# Fitting a minibinder to an ArsR family regulator

The target is an ArsR family transcriptional regulator from Thermodesulfobacteriota, or possibly one domain of it. Proteins in this family typically bind DNA and repress transcription.

Target sequence: METLAFFFKALADPTRLRILRCLTHGELCVCDIMAALDMPQSTVSRHLATLRHAGLVAGRRGGKWMYYRLAEQDSHLAGSVAEMLTGPGSPLHDFPEARGDESRLRHHFETKDAAKCD

The site is a mostly helical, largely hydrophobic surface where the target's N-terminal stretch meets a segment much later in the chain. A 91-residue helical minibinder covers it with its first two helices.

Starting binder: SEELEKLKERVLAEIIEFMILFNYYFDEDDKEILERALERFSERFEKTESEEEVFKAAKEFIDELEEAFPGDEKLQKLVEKLRRRIEKLEN

Folding the sequences together gives this model.
């Protein structure tokens, strides 16, 4: 069982918060997240592992790709975090990176070849 | 009880929001102080068996941060907002 302290540590990183915000829109594979954050796979995968161990995200294999979603169906705390990141009236409306992440993710999907998630 | 668990979830949501905002505004050195305060909060909070104990754990966390950063106007405003929100849940 993960401790509450570990849960707080998982949230104490701006990159992990950006990943969680991207996932509030739906399930993504690792390359979608790489494109949104403009970060290498090794960095994104390390953060996803931490988030998974904290119970904040859940992974599944879909063919040769790993896909990730918020674990809000499995954890009330994960659901609360999701609401804080995106809810109307959220005090986190002014995330500095959120517009850039969202724009890059949108562009990625507009140009994405479905076979290109490495 | 079910009511106690719902209260604990609401208090945790407030602490999580505070921690997220803190990490956007403060230095890595300040984050270490926050991390230790969160560890102590977590230990107290996991042992709570009543609403009174839940609020005591939250208030002790708040008091620790106020004392750790005297004269930090930005932090004191953030901590005061947390205190008011916790007091709303209590009343």
């Amino acid at each position: 069982m993960e401790t509450l302290a570990f849960f707080f540590k998982a949230l104490a990183d701006p990159t992990r918060l950006r990943i969680l915000r991207c996932l509030t829109h739906g399930e993504l594979c690792v390359c979608d997240i790489m494109a949104a954050l403009d970060m290498p796979q090794s960095t994104v995968s390390r953060h996803l592992a931490t988030l998974r161990h904290a119970g904040l995200v859940a992974g599944r294999r879909g063919g040769k790709w790993m896909y990730y979603r918020l674990a809000e169906q499995d954890s009330h705390l994960a659901g609360s975090v999701a609401e804080m990141l995106t809810g109307p009236g959220s005090p986190l409306h002014d995330f500095p990176e959120a517009r850039g992440d969202e724009s890059r993710l949108r562009h990625h999907f507009e140009t994405k070849d479905a076979a290109k998630c490495d | 009880s079910e009511e106690l668990e719902k209260l604990k979830e609401r208090v945790l949501a407030e602490i999580i929001e505070f921690m997220i905002l803190f990490n956007y505004y403060f230095d890595e050195d300040d984050k270490e102080i926050l991390e230790r305060a969160l560890e102590r909060f977590s230990e107290r909070f996991e042992k709570t068996e009543s609403e009174e104990e839940v609020f005591k754990a939250a208030k002790e966390f708040i008091d620790e941060l106020e004392e750790a950063f005297p004269g930090d106007e930005k932090l004191q405003k953030l901590v005061e907002k947390l205190r008011r929100r916790i007091e709303k849940l209590e009343n």

Binder helix 1 runs from the target's His76, across Phe8 and Met84, to Phe95. Helix 2 lies along the target's Leu4, Ala5, Phe8 and Lys9.

Every structure here is computed, and the effect of each change is inferred from a model's assessment of the interface, not measured. Each mutant carries several swaps in the binder and is compared with the baseline, the best design up to that point.

## The rim and the Phe8 patch

We begin with A13Y/L21M. The binder's Ala13 and Leu21 only graze the target's Met84 and Pro91, respectively. The mutant is predicted to bind about as well as the starting design, which stays the baseline. Tyr13 now rests on Met84 and Met21 on Pro91, so extra contact along this rim seems to count for little.

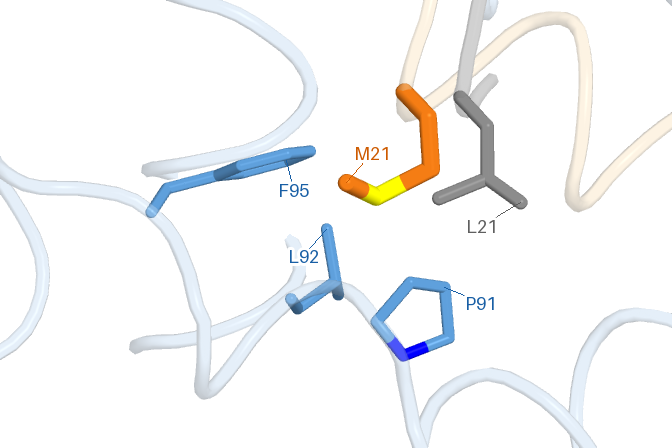
L21M beside the target's Pro91, Leu92 and Phe95, with the old side chain in gray, the new one in orange and target residues in blue. The close-ups each come from a single predicted structure, whose polar contacts are dashed; some don't hold up in repeat predictions, and the text doesn't count them.

L38K/F41V changes two helix 2 residues that both press against the target's Phe8. With these swaps in place, the binder is predicted to bind far worse. The model cannot place it with any confidence. Putting a charge beside an aromatic ring while shrinking a neighbor probably spoils a hydrophobic cluster.

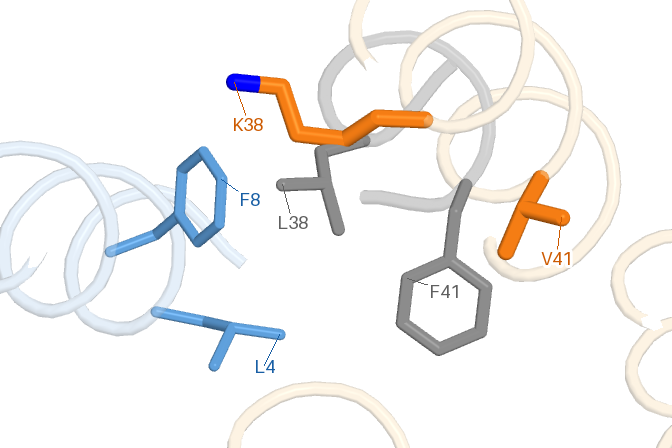
L38K/F41V with the target's Leu4 and Phe8.

In I15E/L21E/K81E, the binder's Ile15 starts against the target's Phe8, Leu21 brushes Pro91, and Lys81 has no lasting contact. Versus the baseline, this is expected to be the weaker binder. Glu15 hardly reaches Phe8, the other new glutamates find no steady partner, and the binder's Ile16 leaves the target's Met84. A carboxylate is costly to strip of water, which makes position 15 a likely culprit.

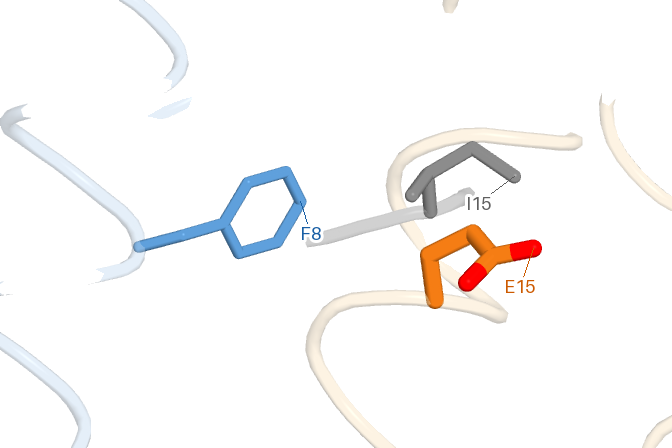
I15E next to the target's Phe8.

F41I/E46K replaces the binder's Phe41, which lies on the target's Phe8, and Glu46, which touches Leu4 and hydrogen-bonds to its backbone. The mutant is modelled as a worse binder than the baseline. The pose shifts, leaving Ile41 just grazing Leu4 and Lys46 just grazing Met1, while the binder's Ile15 and Ile16 slip off Phe8. Losing either the ring or the hydrogen bond could explain the slide.

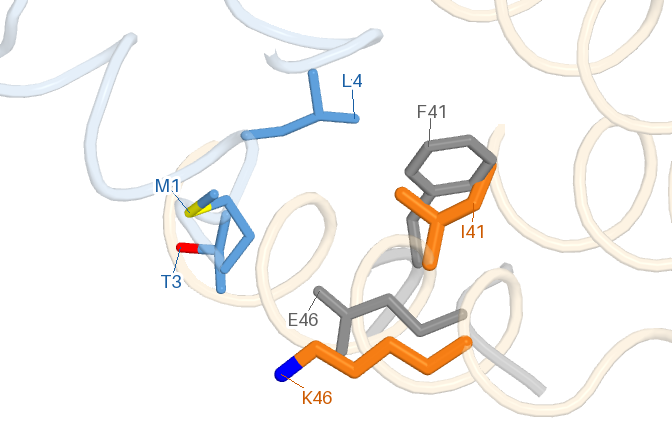
F41I/E46K near the target's Met1, Thr3 and Leu4, with the old binder laid onto the new pose.

## Along helix 1

E17Y/N23Y/E46L alters the binder's Glu17, in faint contact with the target's Met84; Asn23, which sits against Ala12; and Glu46 again. With these in place, the binder is expected to bind much worse. Tyr17 reaches Pro91, Tyr23 covers Ala12 and Pro14, and Leu46 stays on Leu4 without the hydrogen bond. The contacts alone do not explain so large a drop, though tyrosine may be too bulky at 23.

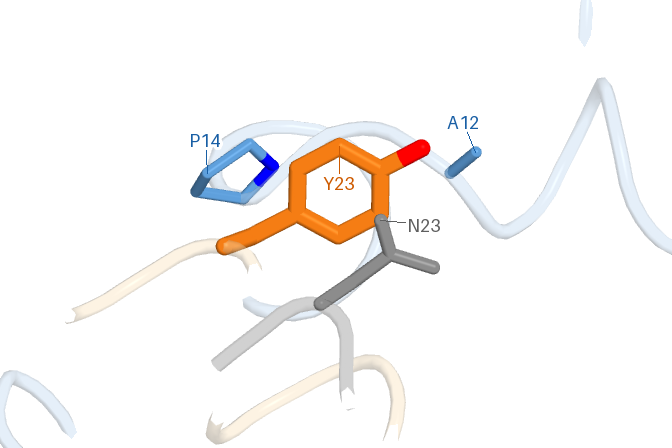
N23Y against the target's Ala12 and Pro14.

L12G/I16R/Y24W spans much of helix 1. The binder's Leu12 touches the target's Leu4 and Leu77, Ile16 meets Phe7, Phe8 and Met84, and Tyr24 lies on Phe95 and Pro96. Against the baseline, this is predicted to be the weaker binder. It docks differently: Gly12 has no steady contact, Arg16 pairs with the target's Glu27 but sits near Arg60, and Trp24 settles among His25, Glu102, Leu105, Arg106 and Phe109. Removing hydrophobic side chains at 12 and 16 probably undermines the original pose.

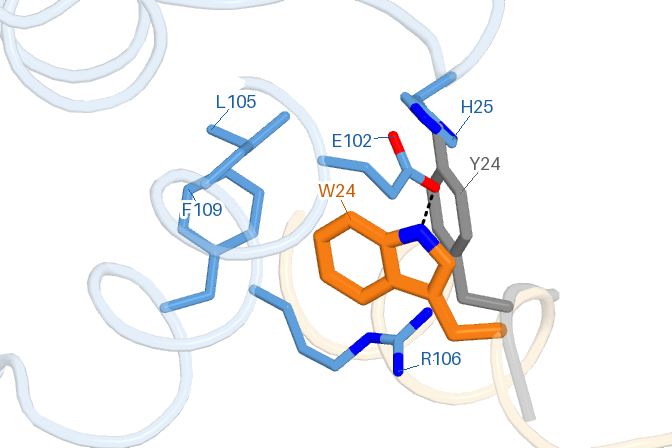
Y24W among the target's His25, Glu102, Leu105, Arg106 and Phe109, with the old binder laid onto the new pose.

## Helix 2 and the target's first helix

E39D/K81R keeps both charges. The binder's Glu39 skims the target's Ala5, and its Lys81 makes no regular contact. The mutant is modelled as an equal of the baseline, which is retained. Asp39 forms a salt bridge with the target's Lys9, and Arg81 stays unengaged. The bridge may add little because exposed charges are already well served by water.

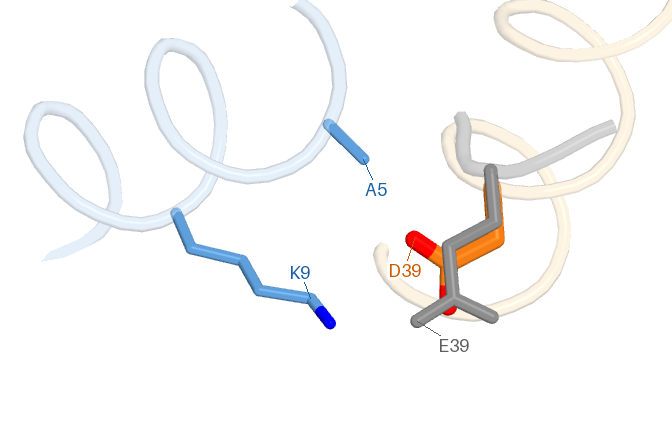
E39D with the target's Ala5 and Lys9.

In E35N/L38M, the binder's Glu35 begins in a salt bridge with the target's Lys9, and Leu38 begins on Phe8. With this pair, the binder is predicted to bind worse. Asn35 only brushes Ala12. Met38 keeps hold of Phe8, but the binder's Ile15 loses that ring and Met19 loses Ala12. Leaving Lys9 and disturbing the fit around Phe8 could both contribute.

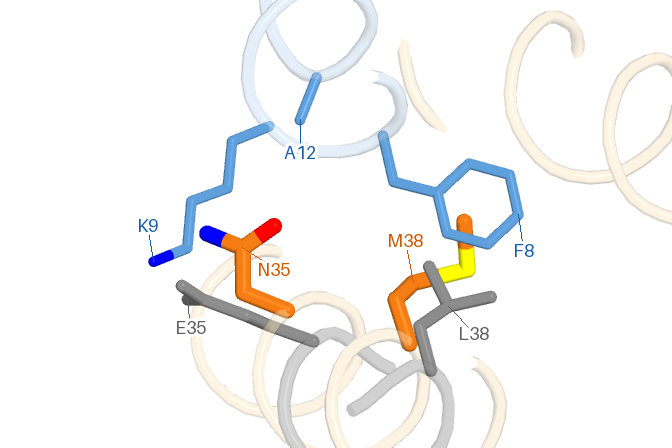
E35N/L38M beside the target's Phe8, Lys9 and Ala12.

I16K/F41N takes one residue from each helix. The binder's Ile16 and Phe41 both touch the target's Phe8, and Ile16 also meets Phe7 and Met84. Next to the baseline, this is expected to be a far weaker binder. No reliable pose emerges, presumably because a charge and an amide are poor partners for such an oily surface.

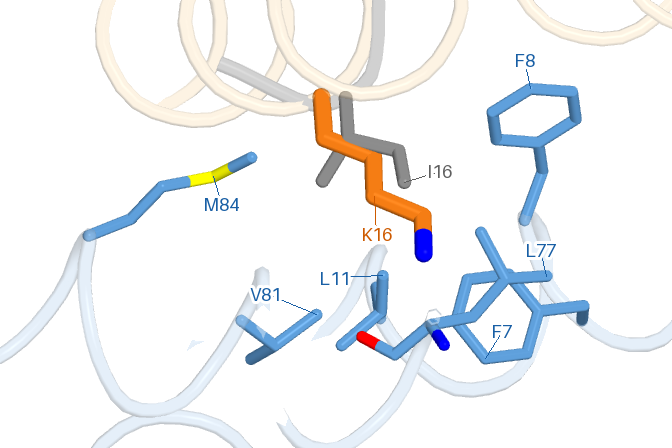
I16K laid onto the earlier design's pose, with the target's Phe7, Phe8, Leu11, Leu77, Val81 and Met84.

## Around Ala12 and Phe95

M19I/Y24L changes the binder's Met19, which touches the target's Leu11 and Ala12, and Tyr24, on Phe95 and Pro96. The mutant is predicted to be a better binder and becomes the baseline. Ile19 keeps the old contacts and adds Phe8, although the binder's Ile16 loses that ring. Leu24 lies against Asp94 and Phe95.

New polar links appear too: the binder's Asn23 and Ser42 hydrogen-bond to the backbone of the target's Asp13 and Ala5, respectively, and its Lys31 forms a salt bridge with Asp13. More compact hydrophobic side chains may let both helices seat better.

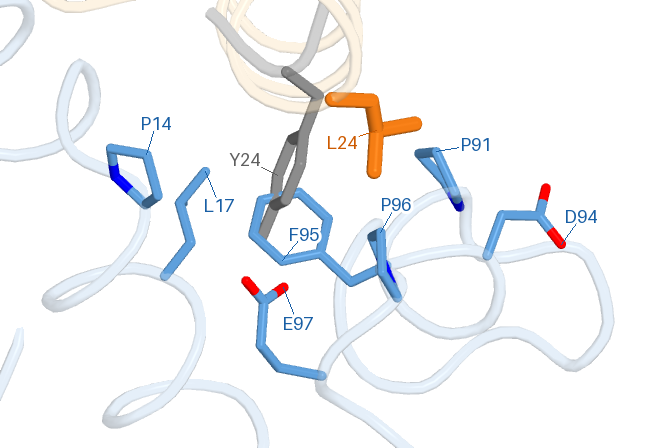
Y24L with the target's Pro14, Leu17, Pro91 and Asp94 through Glu97.

L12A/L24R trims the binder's Leu12, which rests on the target's Leu4 and Leu77, and replaces the new Leu24 beside Asp94 and Phe95. With both swaps, the binder is expected to bind worse. Ala12 on the binder scarcely reaches the target's Phe8 and Val81, Arg24 lies along Phe95 and Pro96, and Ile16 loses Phe7. As with glycine, a small residue at 12 probably leaves a hydrophobic gap, though the arginine may share the blame.

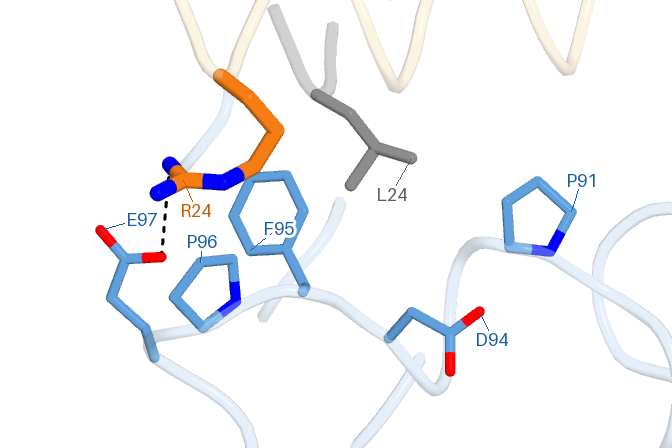
L24R near the target's Pro91 and Asp94 through Glu97.

N23A/K31R/S42V changes the residues behind those new polar links. The binder's Asn23 touches the target's Ala12, Leu17 and Phe95 as well as bonding to Asp13. Lys31 pairs with Asp13 but is close to the like-charged Arg16, and Ser42 sits on Leu4 and Ala5. Versus the baseline, this is predicted to be the stronger binder, and it takes over.

Ala23 nestles against the target's Ala12 and Asp13, Arg31 leans on Pro14, and Val42 adds a contact with Phe8. The binder's Leu12 and Ile16 also gain Phe8, and Leu24 reaches Leu17. Closer nonpolar packing seems to outweigh the lost polar links, though no one swap can claim the credit.

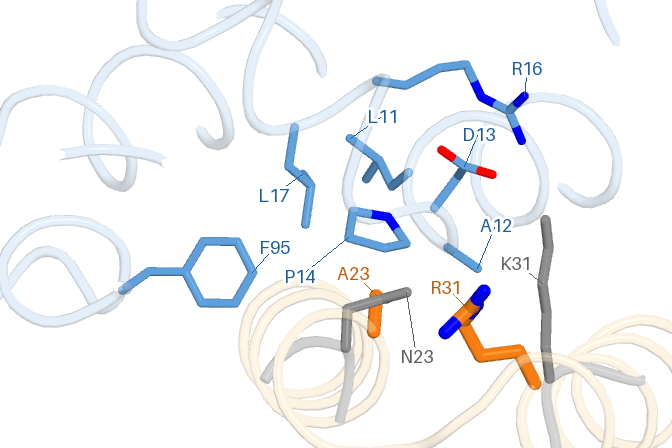
N23A/K31R with the target's Leu11 through Pro14, Arg16, Leu17 and Phe95.

## The central groove and its edges

E9D/I16T changes the binder's Glu9, against the target's His76, and Ile16, now surrounded by Phe7, Phe8, Leu11, Leu77, Val81 and Met84. The mutant is computed to bind about as well as the baseline and is not adopted. Asp9 has no steady partner, and Thr16 keeps only Leu77. The contacts do not explain this tolerance, but threonine is branched like isoleucine and, unlike the lysine and arginine tried here, uncharged.

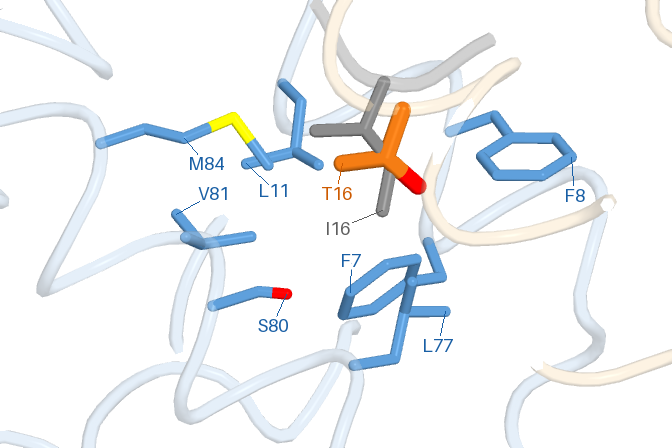
I16T among the target's Phe7, Phe8, Leu11, Leu77, Ser80, Val81 and Met84.

E35V/E39D returns to helix 2. By now the binder's Glu35 lies against the target's Lys9 without a salt bridge, and Glu39 has no lasting contact. With these swaps, the binder is predicted to bind better, giving a new baseline. Val35 keeps the Lys9 contact, Asp39 skims Ala5, and the binder's Leu24 gains Pro14. Valine may suit the hydrocarbon stem of lysine. E39D made no evident difference in its earlier pairing, which hints at Val35, but that was a different background.

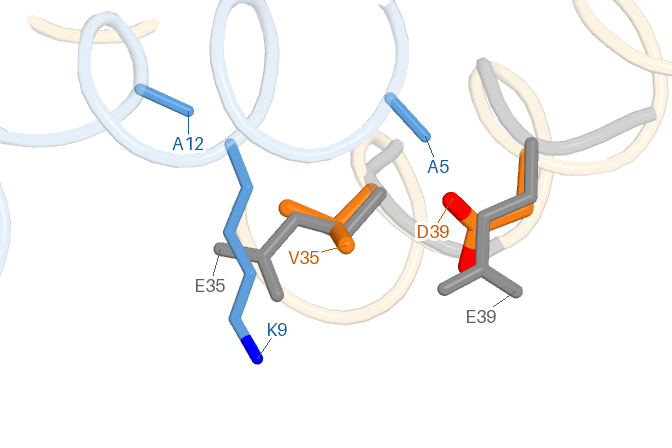
E35V/E39D beside the target's Ala5, Lys9 and Ala12.

In L38I/E46N, the binder's Leu38 starts on the target's Phe8, and Glu46 now touches Met1 and hydrogen-bonds to its backbone. This is expected to be an equally good binder, and the baseline stands. Ile38 meets both Phe8 and Lys9, and Asn46 stays by Met1 without the bond. The binder's Asp39 gains a salt bridge to Lys9, while Arg31 loses a hydrogen bond to the backbone of Ala12. These small gains and losses may cancel.

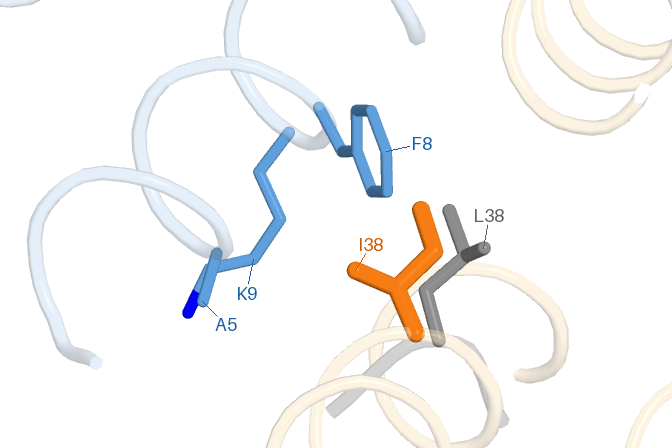
L38I with the target's Ala5, Phe8 and Lys9.

E9Q/F18A changes the binder's Glu9, on the target's His76, and Phe18, which makes no steady contact with the target. The mutant is modelled as a worse binder than the baseline. Gln9 still touches His76 and Ala18 stays clear, yet the binder's Ile16, Ala23 and Leu24 lose Phe8, Asp13 and Pro91, respectively. Since Asp9 gave up His76 at no apparent cost, the likelier cause is that Phe18 supports the binder's own fold.

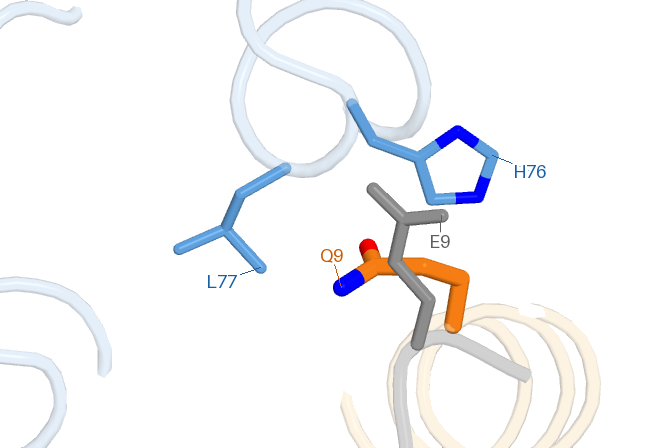
E9Q near the target's His76 and Leu77.

E17K/K77G reverses the charge of the binder's Glu17, which rests on the target's Met84, and removes the side chain of Lys77, off the interface in helix 4. With this pair, the binder is predicted to bind about the same, so the baseline is unchanged. Lys17 still lies on Met84, and Gly77 remains out of contact. The contact at 17 probably uses the side chain's carbon stem, whatever the charge at its tip.

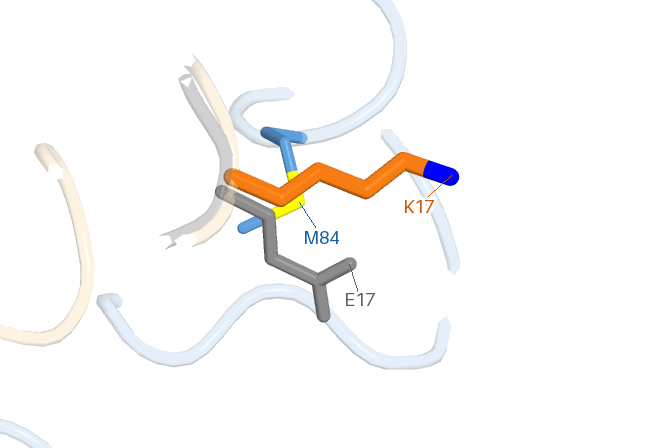
E17K against the target's Met84.

## The Pro14 and Leu17 corner

A23M/V35F enlarges the binder's Ala23, on the target's Ala12 and Asp13, and Val35, on Lys9. Relative to the baseline, it is expected to be the weaker binder. Met23 extends to Leu17 and Phe95, and Phe35 adds Ala12. Meanwhile the binder's Leu24 loses Pro14 and Leu17, and Ile20 loses Met84. Methionine appears to take space that Leu24 was using, though the larger residue at 35 may also matter.

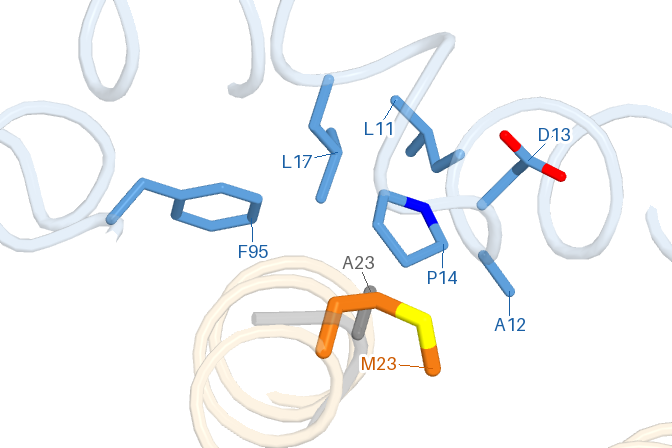
A23M with the target's Leu11 through Pro14, Leu17 and Phe95.

L21I/A23Y/L24Q changes the binder's Leu21, on the target's Pro91; Ala23, on Ala12 and Asp13; and Leu24, cupped by Pro14, Leu17, Pro91, Leu92 and Phe95. The mutant is predicted to be a far worse binder. Tyr23 spreads over Pro14, Leu17 and Phe95 and hydrogen-bonds to the backbone of Ala12 and Asp13. But Ile21 loses touch with the target, Gln24 meets only Pro96, and the binder's Ile16, Ile19 and Ile20 each lose a partner. A large ring at 23 and a polar residue at 24 probably unseat helix 1 despite the new bonds.

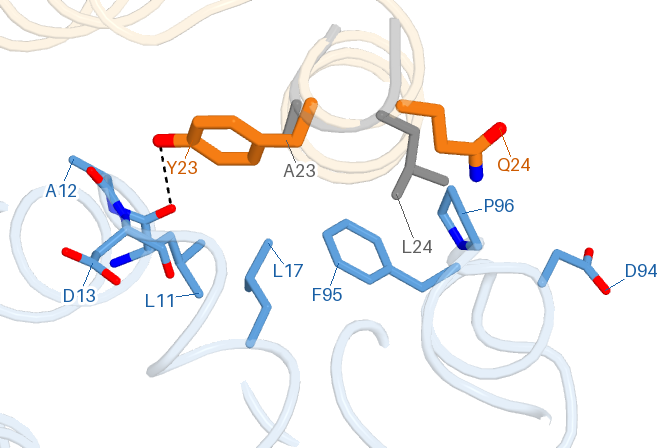
A23Y/L24Q near the target's Leu11 through Asp13, Leu17 and Asp94 through Pro96, with the old binder laid onto the new pose.

## What this target wants

The best design overall is the E35V/E39D mutant, which also carries M19I/Y24L and N23A/K31R/S42V. It is predicted to bind far better than the starting design, with a confidently modelled interface.

Final binder: SEELEKLKERVLAEIIEFIILFALYFDEDDREILVRALDRFVERFEKTESEEEVFKAAKEFIDELEEAFPGDEKLQKLVEKLRRRIEKLEN

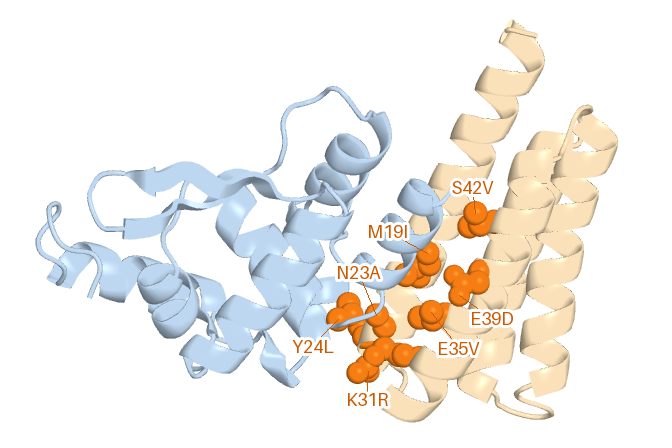
The final complex, with the target in pale blue, the binder in pale orange and side chains that differ from the start as orange spheres.

The predictions favor a hydrophobic enclosure for the target's Phe8, built from binder positions 12, 15, 16, 19, 38, 41 and 42. Leucine, isoleucine and valine fill most of these, with phenylalanine at 41, where every replacement belongs to a mutant predicted to be weaker. Isoleucine at 38 and threonine at 16 appear tolerable.

Farther along helix 1, they favor Ile20 against the target's Leu17, Met84 and Leu85, a small alanine at 23, and leucine at 24 to fill the corner between Pro14 and Phe95. On helix 2, the preferred design has Arg31 by the target's Pro14 and Val35 on Lys9. Rim positions such as 13, 17 and 39 look more forgiving, and extra salt bridges there show no clear benefit.

The models argue against charges beside the target's Phe8, tiny residues at binder position 12, bulk at 23, and large aromatic or polar side chains at 24. They also suggest keeping the binder's Phe18, which may support the interface from behind. Because the swaps always come in groups, these preferences are inferences from the pattern across mutants.